# Nanobody designs against the arsenical resistance repressor ArsD

The target is ArsD, the arsenical resistance operon trans-acting repressor from Exiguobacterium.

Target sequence: MKLEVFEPAMCCPTGLCGPSIDPELTRIATVHYVLKQRGFDVARYNLASEPNRFVENAHVQAEIAKGLDTLPLTVIDGTIVKRGAYLTNDEIAELTGLPVTAFAKQDGEKPKVRITLKK

Starting nanobody, numbered sequentially along the chain: QVQLQESGGGLVQAGGSLRLSCAASGHTRLIATMGWFRQAPGKEREFVGAIRRVKGRTSYADSVKDRFTISRDNAKNTVYLEMNNLKPEDTAVYYCAAKVSWDTDLLTEEEANYWGQGTQVTVSS

In silico complex, binder last:
């Protein structure tokens, strides 16, 4: 199984790169790390850093032609399975056969909450 | 490629019960939702119910709610439709459907990627 995630250009891979924390990006970074440690073939491609990956995949190219808000895209073995959002931990568990607890928070500490009023 | 095969259709008296099965084969790993549609003579195909792979959450059309139950056997890649208290208006060809999109919990005719050939259910009065 090959799992590929195609991400928008403004995406910080860890969610920790700006003045606010993006919990979805932090979650996906944890998931990606766990899957790699378990030997899964996984990749994340950023539109700004790896634009060639987006044009090499005709299905991905067709989706982003509809609008960049279709990102992120998740592709498994060449099939687009998720558009406009990341897979949840429950969905990844079902697709990989791993227990959902494999992707749970790795530490017992509560994340610091920041409220960003934007737009 | 995914192939869906329905079984269990037949003739049953009103008030009776029947169980349909839908066995999935092929590249079933990517299936997000499986479910059932039905088409009565001279009518459009309508949604009956569906089961999500994640947590096994089910949904049903209002007309069959409380009478029909959908369940799933992951080991057999098989979804079941338990039909109880059957009425003559439940007479139809029942179709199994599946989608590989995990975007939504809904199973619509437009989102369904794979269909079975259908199995006839006839409820006599």
């Amino acid at each position: 199984m090959k799992l590929e995630v195609f991400e928008p250009a403004m995406c910080c891979p860890t969610g920790l790169c700006g003045p606010s924390i993006d919990p979805e990006l932090t979650r996906i970074a944890t998931v990606h790390y766990v899957l790699k440690q378990r030997g899964f073939d996984v990749a994340r491609y950023n539109l700004a850093s790896e634009p060639n990956r987006f044009v090499e995949n005709a299905h991905v190219q067709a989706e982003i032609a509809k609008g960049l808000d279709t990102l992120p895209l998740t592709v498994i073995d060449g099939t687009i399975v998720k558009r406009g959002a990341y897979l949840t931990n429950d969905e990844i568990a079902e697709l990989t056969g791993l227990p959902v607890t494999a992707f749970a928070k790795q530490d017992g500490e509560k994340p610091k909450v920041r409220i960003t009023l934007k737009k | 490629q995914v192939q869906l095969q329905e079984s269990g259709g037949g003739l049953v008296q009103a008030g009776g019960s029947l169980r349909l099965s839908c066995a999935a084969s092929g590249h079933t790993r990517l299936i997000a939702t499986m479910g059932w549609f039905r088409q009565a003579p001279g009518k459009e195909r309508e949604f009956v119910g569906a089961i999500r792979r994640v947590k096994g959450r089910t949904s049903y059309a209002d007309s069959v709610k409380d009478r029909f139950t959908i369940s799933r056997d992951n080991a057999k890649n098989t979804v079941y439709l338990e039909m109880n208290n059957l009425k003559p208006e439940d007479t139809a060809v029942y179709y199994c459907a599946a989608k590989v999109s995990w975007d939504t919990d809904l199973l619509t005719e437009e989102e369904a990627n794979y269909w079975g050939q259908g199995t006839q259910v006839t409820v006599s009065s």

All structures and binding effects described here were predicted by computation, not measured.

## CDR2 and the acidic helix

The first design was Val54Ala+Arg57Thr, both in the nanobody's CDR2. Val54 had rested against Asp90, Glu91 and Glu94 on a target helix, while Arg57 had no stable contact. According to the prediction, this variant bound worse than the starting nanobody, which remained the running best. Ala54 only grazed the target's Asp90 and Glu94, and Thr57 made no lasting contact. The nanobody's Arg52 gained a salt bridge to target Glu91, but that apparently could not make up for the packing lost with the smaller alanine.

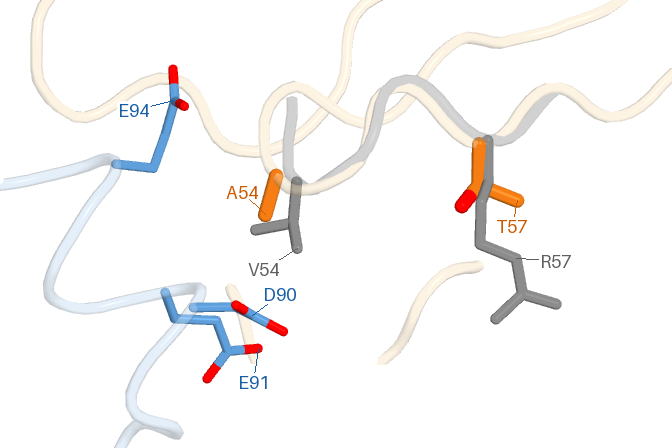
Val54Ala+Arg57Thr near target Asp90, Glu91 and Glu94, with old side chains in gray, new ones in orange and target residues in blue. Each close-up shows one of several predicted models, with close polar atoms joined by dashes; some don't hold up in repeat predictions, and the text doesn't count them.

## CDR1 and CDR3 along the strands

In Leu30Val+Val100Gly, the CDR1 leucine had packed against the target's strand residues Ile76 and Thr79, and the CDR3 valine against Thr79. Predicted affinity was lower than that of the running best. Val30 kept both contacts and added target Val81, but Gly100 merely brushed Ile80 and Val81. The nanobody's Arg53 and Trp102 each lost a hydrogen bond, and Trp102 left target Leu87. Glycine may have loosened CDR3, though either swap could be responsible.

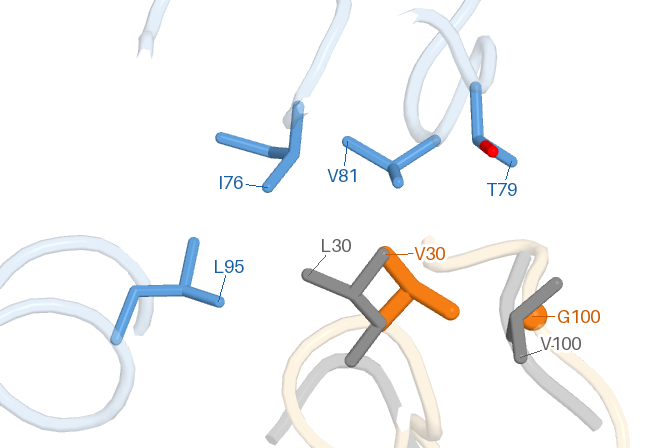
Leu30Val+Val100Gly beside target Ile76, Thr79, Val81 and Leu95.

Leu30Val+Asp103Trp paired the same CDR1 swap with one in CDR3. Asp103 had lain against the target's Lys82 and Arg83, forming both a salt bridge and a hydrogen bond to the backbone of Arg83. When binding was modelled, the pair hurt it badly. Trp103 packed against target Val81, Lys82 and Arg83 but made neither polar bond, and neighboring Trp102 lost several contacts. Bulk was probably a poor substitute for a negative charge beside these basic residues.

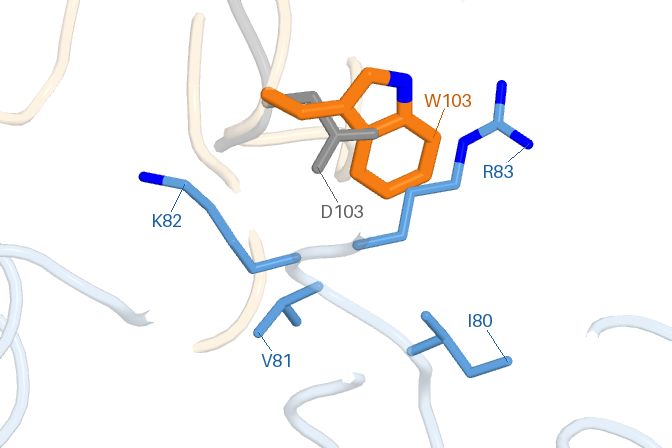
Asp103Trp with target Ile80, Val81, Lys82 and Arg83.

Val100Asn+Leu106Thr made two CDR3 positions more polar. Val100 had leaned on target Thr79, and Leu106 had no steady partner on the target. The change was predicted to help binding, and this design became the running best. Asn100 lightly touched the target's Thr79, Ile80 and Val81, while Thr106 stayed out of the interface. These contacts did not explain the gain, and neither swap could be credited alone.

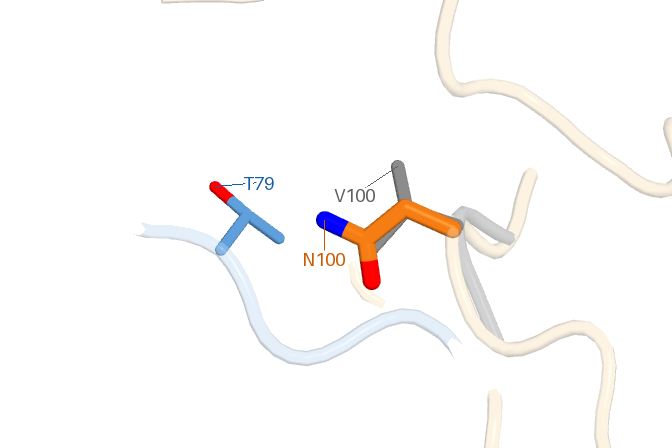
Val100Asn next to target Thr79.

Trp102Phe+Thr104Asp also lay within CDR3. Trp102 had packed against the target's Val81, Leu87, Glu91, Glu94 and Leu95, with its backbone hydrogen-bonded to Val81 and Lys82. Thr104 had no stable contact. The variant was predicted to bind far worse than the running best. Phe102 kept the backbone bonds but no longer reached target Glu94, Asp104 found no partner, and the nanobody's Asp103 came away from Lys82. The smaller ring may have filled the site less well, although the added charge could also have mattered.

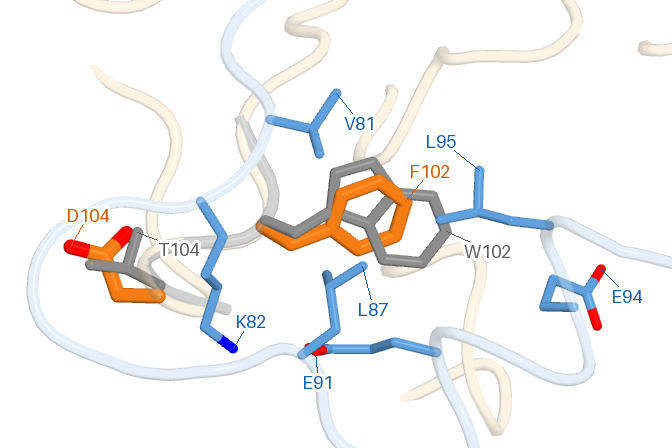
Trp102Phe+Thr104Asp with target Val81, Lys82, Leu87, Glu91, Glu94 and Leu95.

## Where CDR2 and CDR3 meet the helix and strand

Before Arg52Tyr+Asn100Thr, Arg52 in CDR2 had only skimmed target Glu91, and Asn100 had skimmed Thr79, Ile80 and Val81. The variant's computed affinity was higher, so it became the running best, with Thr106 carried along. Tyr52 hydrogen-bonded to target Glu91, while Thr100 kept the same light contacts as asparagine. The nanobody's Val54 and Asp103 lost their packing against Glu94 and Lys82, respectively. A tyrosine hydroxyl suits a carboxylate, making the new bond a plausible cause, though it was not tested separately.

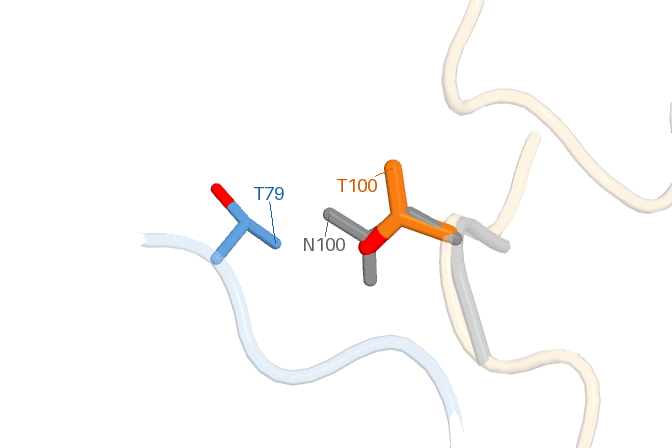
Asn100Thr next to target Thr79.

Arg53Tyr+Asp103Gly replaced two charged residues. Arg53 in CDR2 had held target Glu94 through packing, a salt bridge and a hydrogen bond to its backbone, and Asp103 had held Arg83 in the same ways. In the prediction, the pair hurt binding severely. Tyr53 kept only the packing, and Gly103 made a backbone hydrogen bond to target Glu91 instead. The nanobody's Arg72 picked up a salt bridge to Glu94, but Tyr52 and Trp102 both lost contacts. Removing two well-matched charges likely cost more than the new bonds returned.

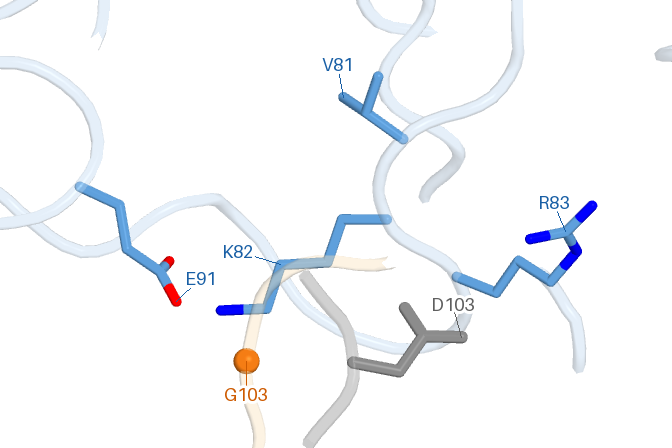
Asp103Gly with target Val81, Lys82, Arg83 and Glu91.

Val54Pro+Gly56Ser changed CDR2, where Val54 had sat against the target's Asp90 and Glu91 and Gly56 had no lasting contact. The change was predicted to be roughly neutral for binding, and the running best stayed as it was. Pro54 packed against target Glu91 and Glu94, while Ser56 remained unengaged. Proline is close to valine in size and seemed to preserve the packing that alanine had given up.

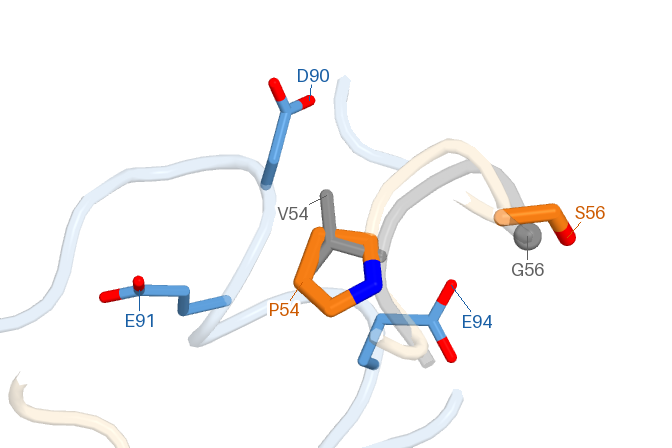
Val54Pro+Gly56Ser near target Asp90, Glu91 and Glu94.

## CDR1 and the nonpolar patch

Arg29Lys+Trp102Asn combined a swap in CDR1, where Arg29 had grazed the target's Met1 and Leu95, with one at the tryptophan lying between target strand and helix. According to the prediction, the variant bound far worse than the running best. No reliable bound structure emerged, so new contacts could not be assigned. Asparagine offers little nonpolar surface for target Val81, Leu87 and Leu95, which made it the likelier culprit.

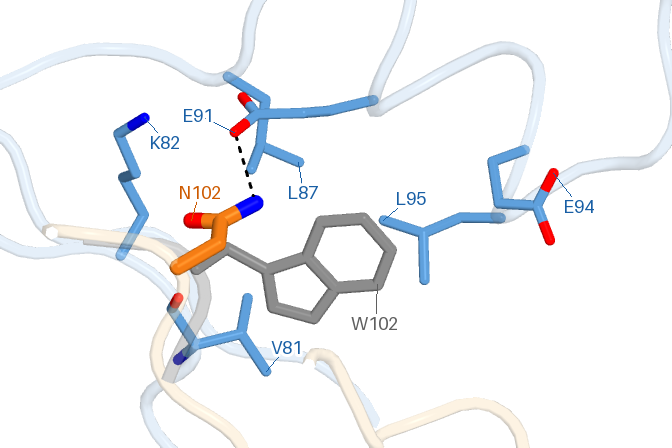
Trp102Asn with target Val81, Lys82, Leu87, Glu91, Glu94 and Leu95.

Arg29Lys+Leu30Tyr kept both swaps in CDR1. In the running best, Leu30 had nestled against the target's Ile76, Thr79 and Val81, with Arg29 still at the fringe. Predicted affinity was much lower. Lys29 just touched target Leu95. Tyr30 kept Ile76 and hydrogen-bonded to Asp77, but left Thr79 and Val81. The ring may have fitted poorly where leucine sat, though a cost from the lysine could not be excluded.

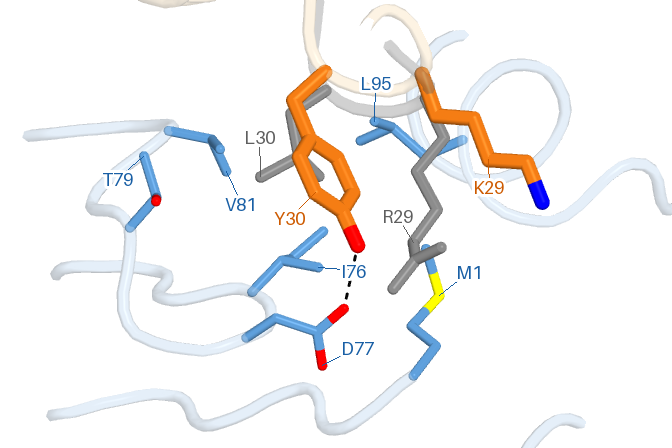
Arg29Lys+Leu30Tyr with target Met1, Ile76, Asp77, Thr79, Val81 and Leu95.

## In and around the CDR2 and CDR3 contacts

Arg57Thr+Leu107Ile altered one residue in CDR2 and one in CDR3, neither of which had touched the target consistently. Modelling indicated that the pair helped binding, and both swaps joined the running best. Neither new residue made a stable contact, so the contacts offered no explanation. Arg57Thr had also been in the first design, which suggested that Val54Ala was the problem there, although the background differed.

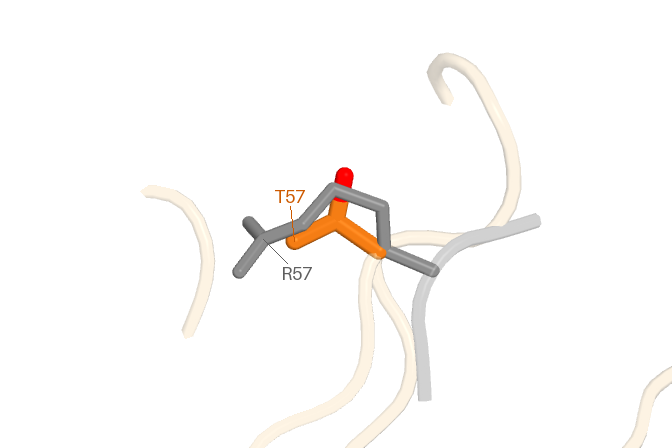
Arg57Thr, with no target residue close enough to be drawn.

Tyr52Asn+Asp103Arg replaced the tyrosine that had packed against and hydrogen-bonded to target Glu91, along with the aspartate paired with target Arg83. The change was predicted to hurt binding greatly, and the complex could not be modelled with confidence. Arg103 would have placed a positive charge beside the target's Lys82 and Arg83, and the short Asn52 may not have reached Glu91. Either could have contributed.

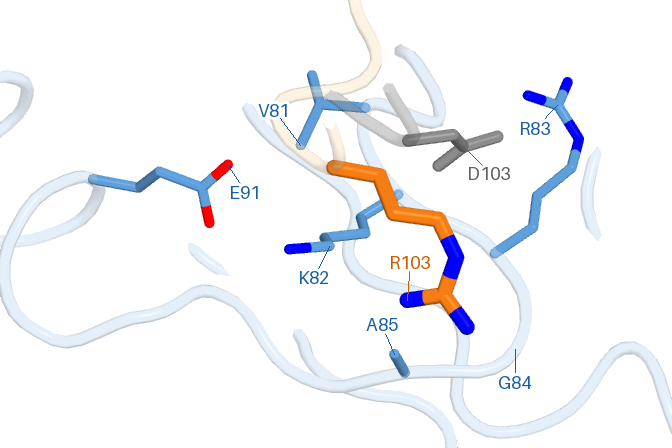
Asp103Arg with target Val81, Lys82, Arg83, Gly84, Ala85 and Glu91.

In Val54Arg+Trp102Phe, the valine had contacted the target's Asp90 and Glu91, and the tryptophan had its usual broad footprint. The variant was expected to bind far worse than the running best. Arg54 formed a salt bridge to target Asp90, but the nanobody's Lys55 lost its own bridge to that residue, and Arg53 lost its hydrogen bond to the Glu94 backbone. Phe102 gave up packing against target Val81 and Glu94, as well as the bond to Lys82. The extra charge seemingly just displaced an existing partner while the smaller ring covered less.

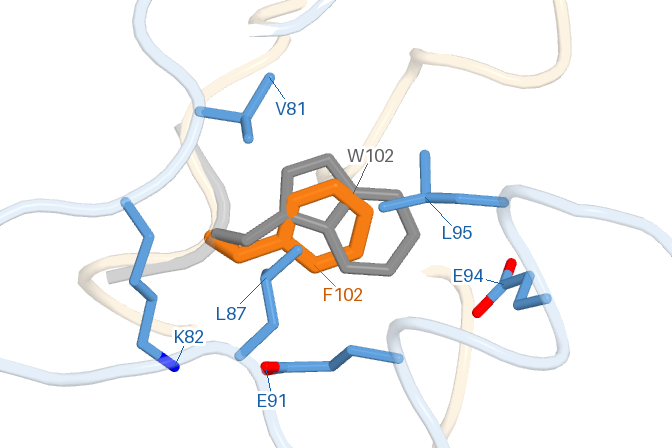
Trp102Phe with target Val81, Lys82, Leu87, Glu91, Glu94 and Leu95.

Thr100Ser+Trp102Phe shrank both the tryptophan and the threonine that had brushed the target's Thr79, Ile80 and Val81. Computed affinity was lower than that of the running best. Ser100 kept the same light contacts, and Phe102 retained the backbone bonds but again missed target Glu94. With little else changing, this pointed toward ring size, without clearing the serine.

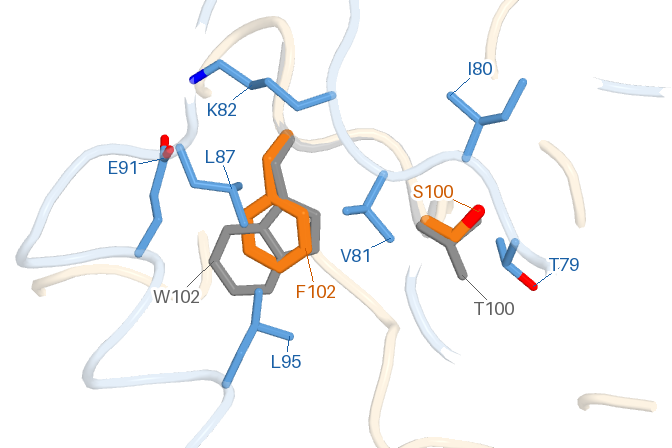
Thr100Ser+Trp102Phe with target Thr79, Ile80, Val81, Lys82, Leu87, Glu91 and Leu95.

## Across the strands and helix

Leu30Phe+Asp103His put rings in place of the leucine on target Ile76 and Thr79 and the aspartate bound to target Arg83. When binding was computed, the pair hurt it substantially. Phe30 touched the target's Ile76 and Leu95 but left Thr79, and His103 only grazed Val81, Lys82 and Arg83. Like the other replacements for Asp103, histidine lacked a negative charge, which probably accounted for part of the loss.

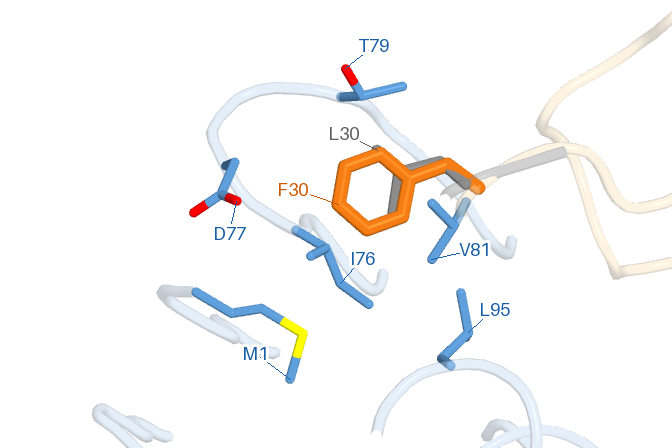
Leu30Phe with target Met1, Ile76, Asp77, Thr79, Val81 and Leu95.

Leu30Glu+Lys55Arg changed that same leucine and the CDR2 lysine that had formed a salt bridge with target Asp90. The change was predicted to weaken binding sharply. Arg55 preserved the bridge, while Glu30 lay against the target's Ile76 and Val81, close to Asp77. A carboxylate on a nonpolar patch, beside another negative charge, was the more likely cause.

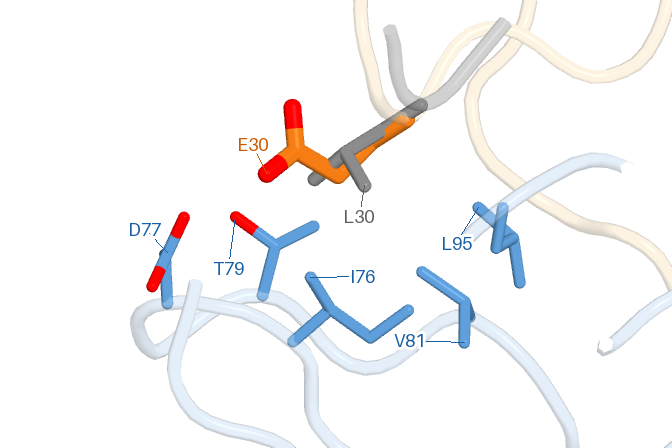
Leu30Glu with target Ile76, Asp77, Thr79, Val81 and Leu95.

Tyr52Arg+Trp102Phe restored the original arginine in place of the tyrosine bonded to target Glu91, and again shrank the tryptophan. According to the prediction, this variant bound far worse than the running best. Arg52 formed a salt bridge with target Glu94, while the nanobody's Arg53 lost its packing and hydrogen bond there. Phe102 reached all of tryptophan's packing partners but lost the bond to target Lys82. In CDR1, Arg29 gained contacts with target Leu95 and Thr96 as Leu30 left Thr79. The two CDR2 arginines may have competed for Glu94, and a missed Glu94 contact evidently could not explain every Phe102 result.

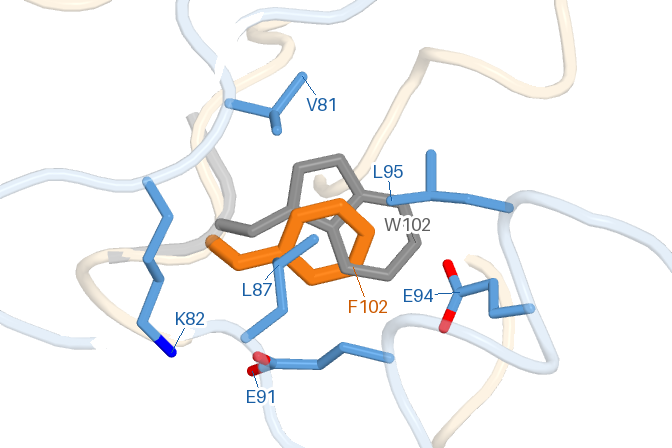
Trp102Phe beside target Val81, Lys82, Leu87, Glu91, Glu94 and Leu95.

## What this surface of ArsD wants

The best design overall carried Arg52Tyr+Arg57Thr+Val100Thr+Leu106Thr+Leu107Ile. It was predicted to bind far better than the starting nanobody, with a confidently modelled interface.

Final nanobody: QVQLQESGGGLVQAGGSLRLSCAASGHTRLIATMGWFRQAPGKEREFVGAIYRVKGTTSYADSVKDRFTISRDNAKNTVYLEMNNLKPEDTAVYYCAAKTSWDTDTITEEEANYWGQGTQVTVSS

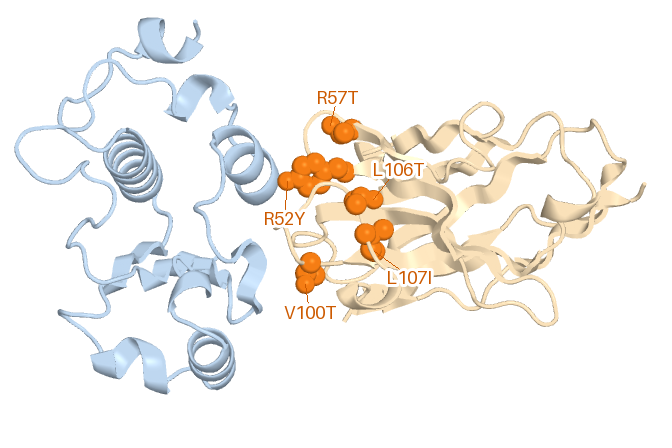
The whole final complex, with the target in pale blue, the nanobody in pale orange and side chains that differ from the start as orange spheres.

Since all swaps came in pairs, these preferences are inferences. In CDR3, the predictions favored Trp102 spanning the target's Val81, Leu87, Glu91, Glu94 and Leu95, with its backbone bonded to the strand, and an acidic Asp103 facing target Arg83. Every design that replaced either fared worse.

Against the target's acidic helix, they favored Tyr52 donating a hydrogen bond to Glu91, Arg53 paired with Glu94, and a positive charge at position 55 for Asp90. Position 54 suited a compact nonpolar residue, valine or proline. In CDR1, they favored Leu30 on target Ile76 and Thr79, with Arg29 at the edge, where it finally contacted Met1 and Asp77. Small polar residues were accommodated at position 100, and positions 57, 106 and 107 changed without making stable target contacts.

The predictions argued against shrinking Trp102, removing or reversing the charge of Asp103, placing a ring or an acid at position 30, and crowding CDR2 with extra arginines that compete for target acids already paired.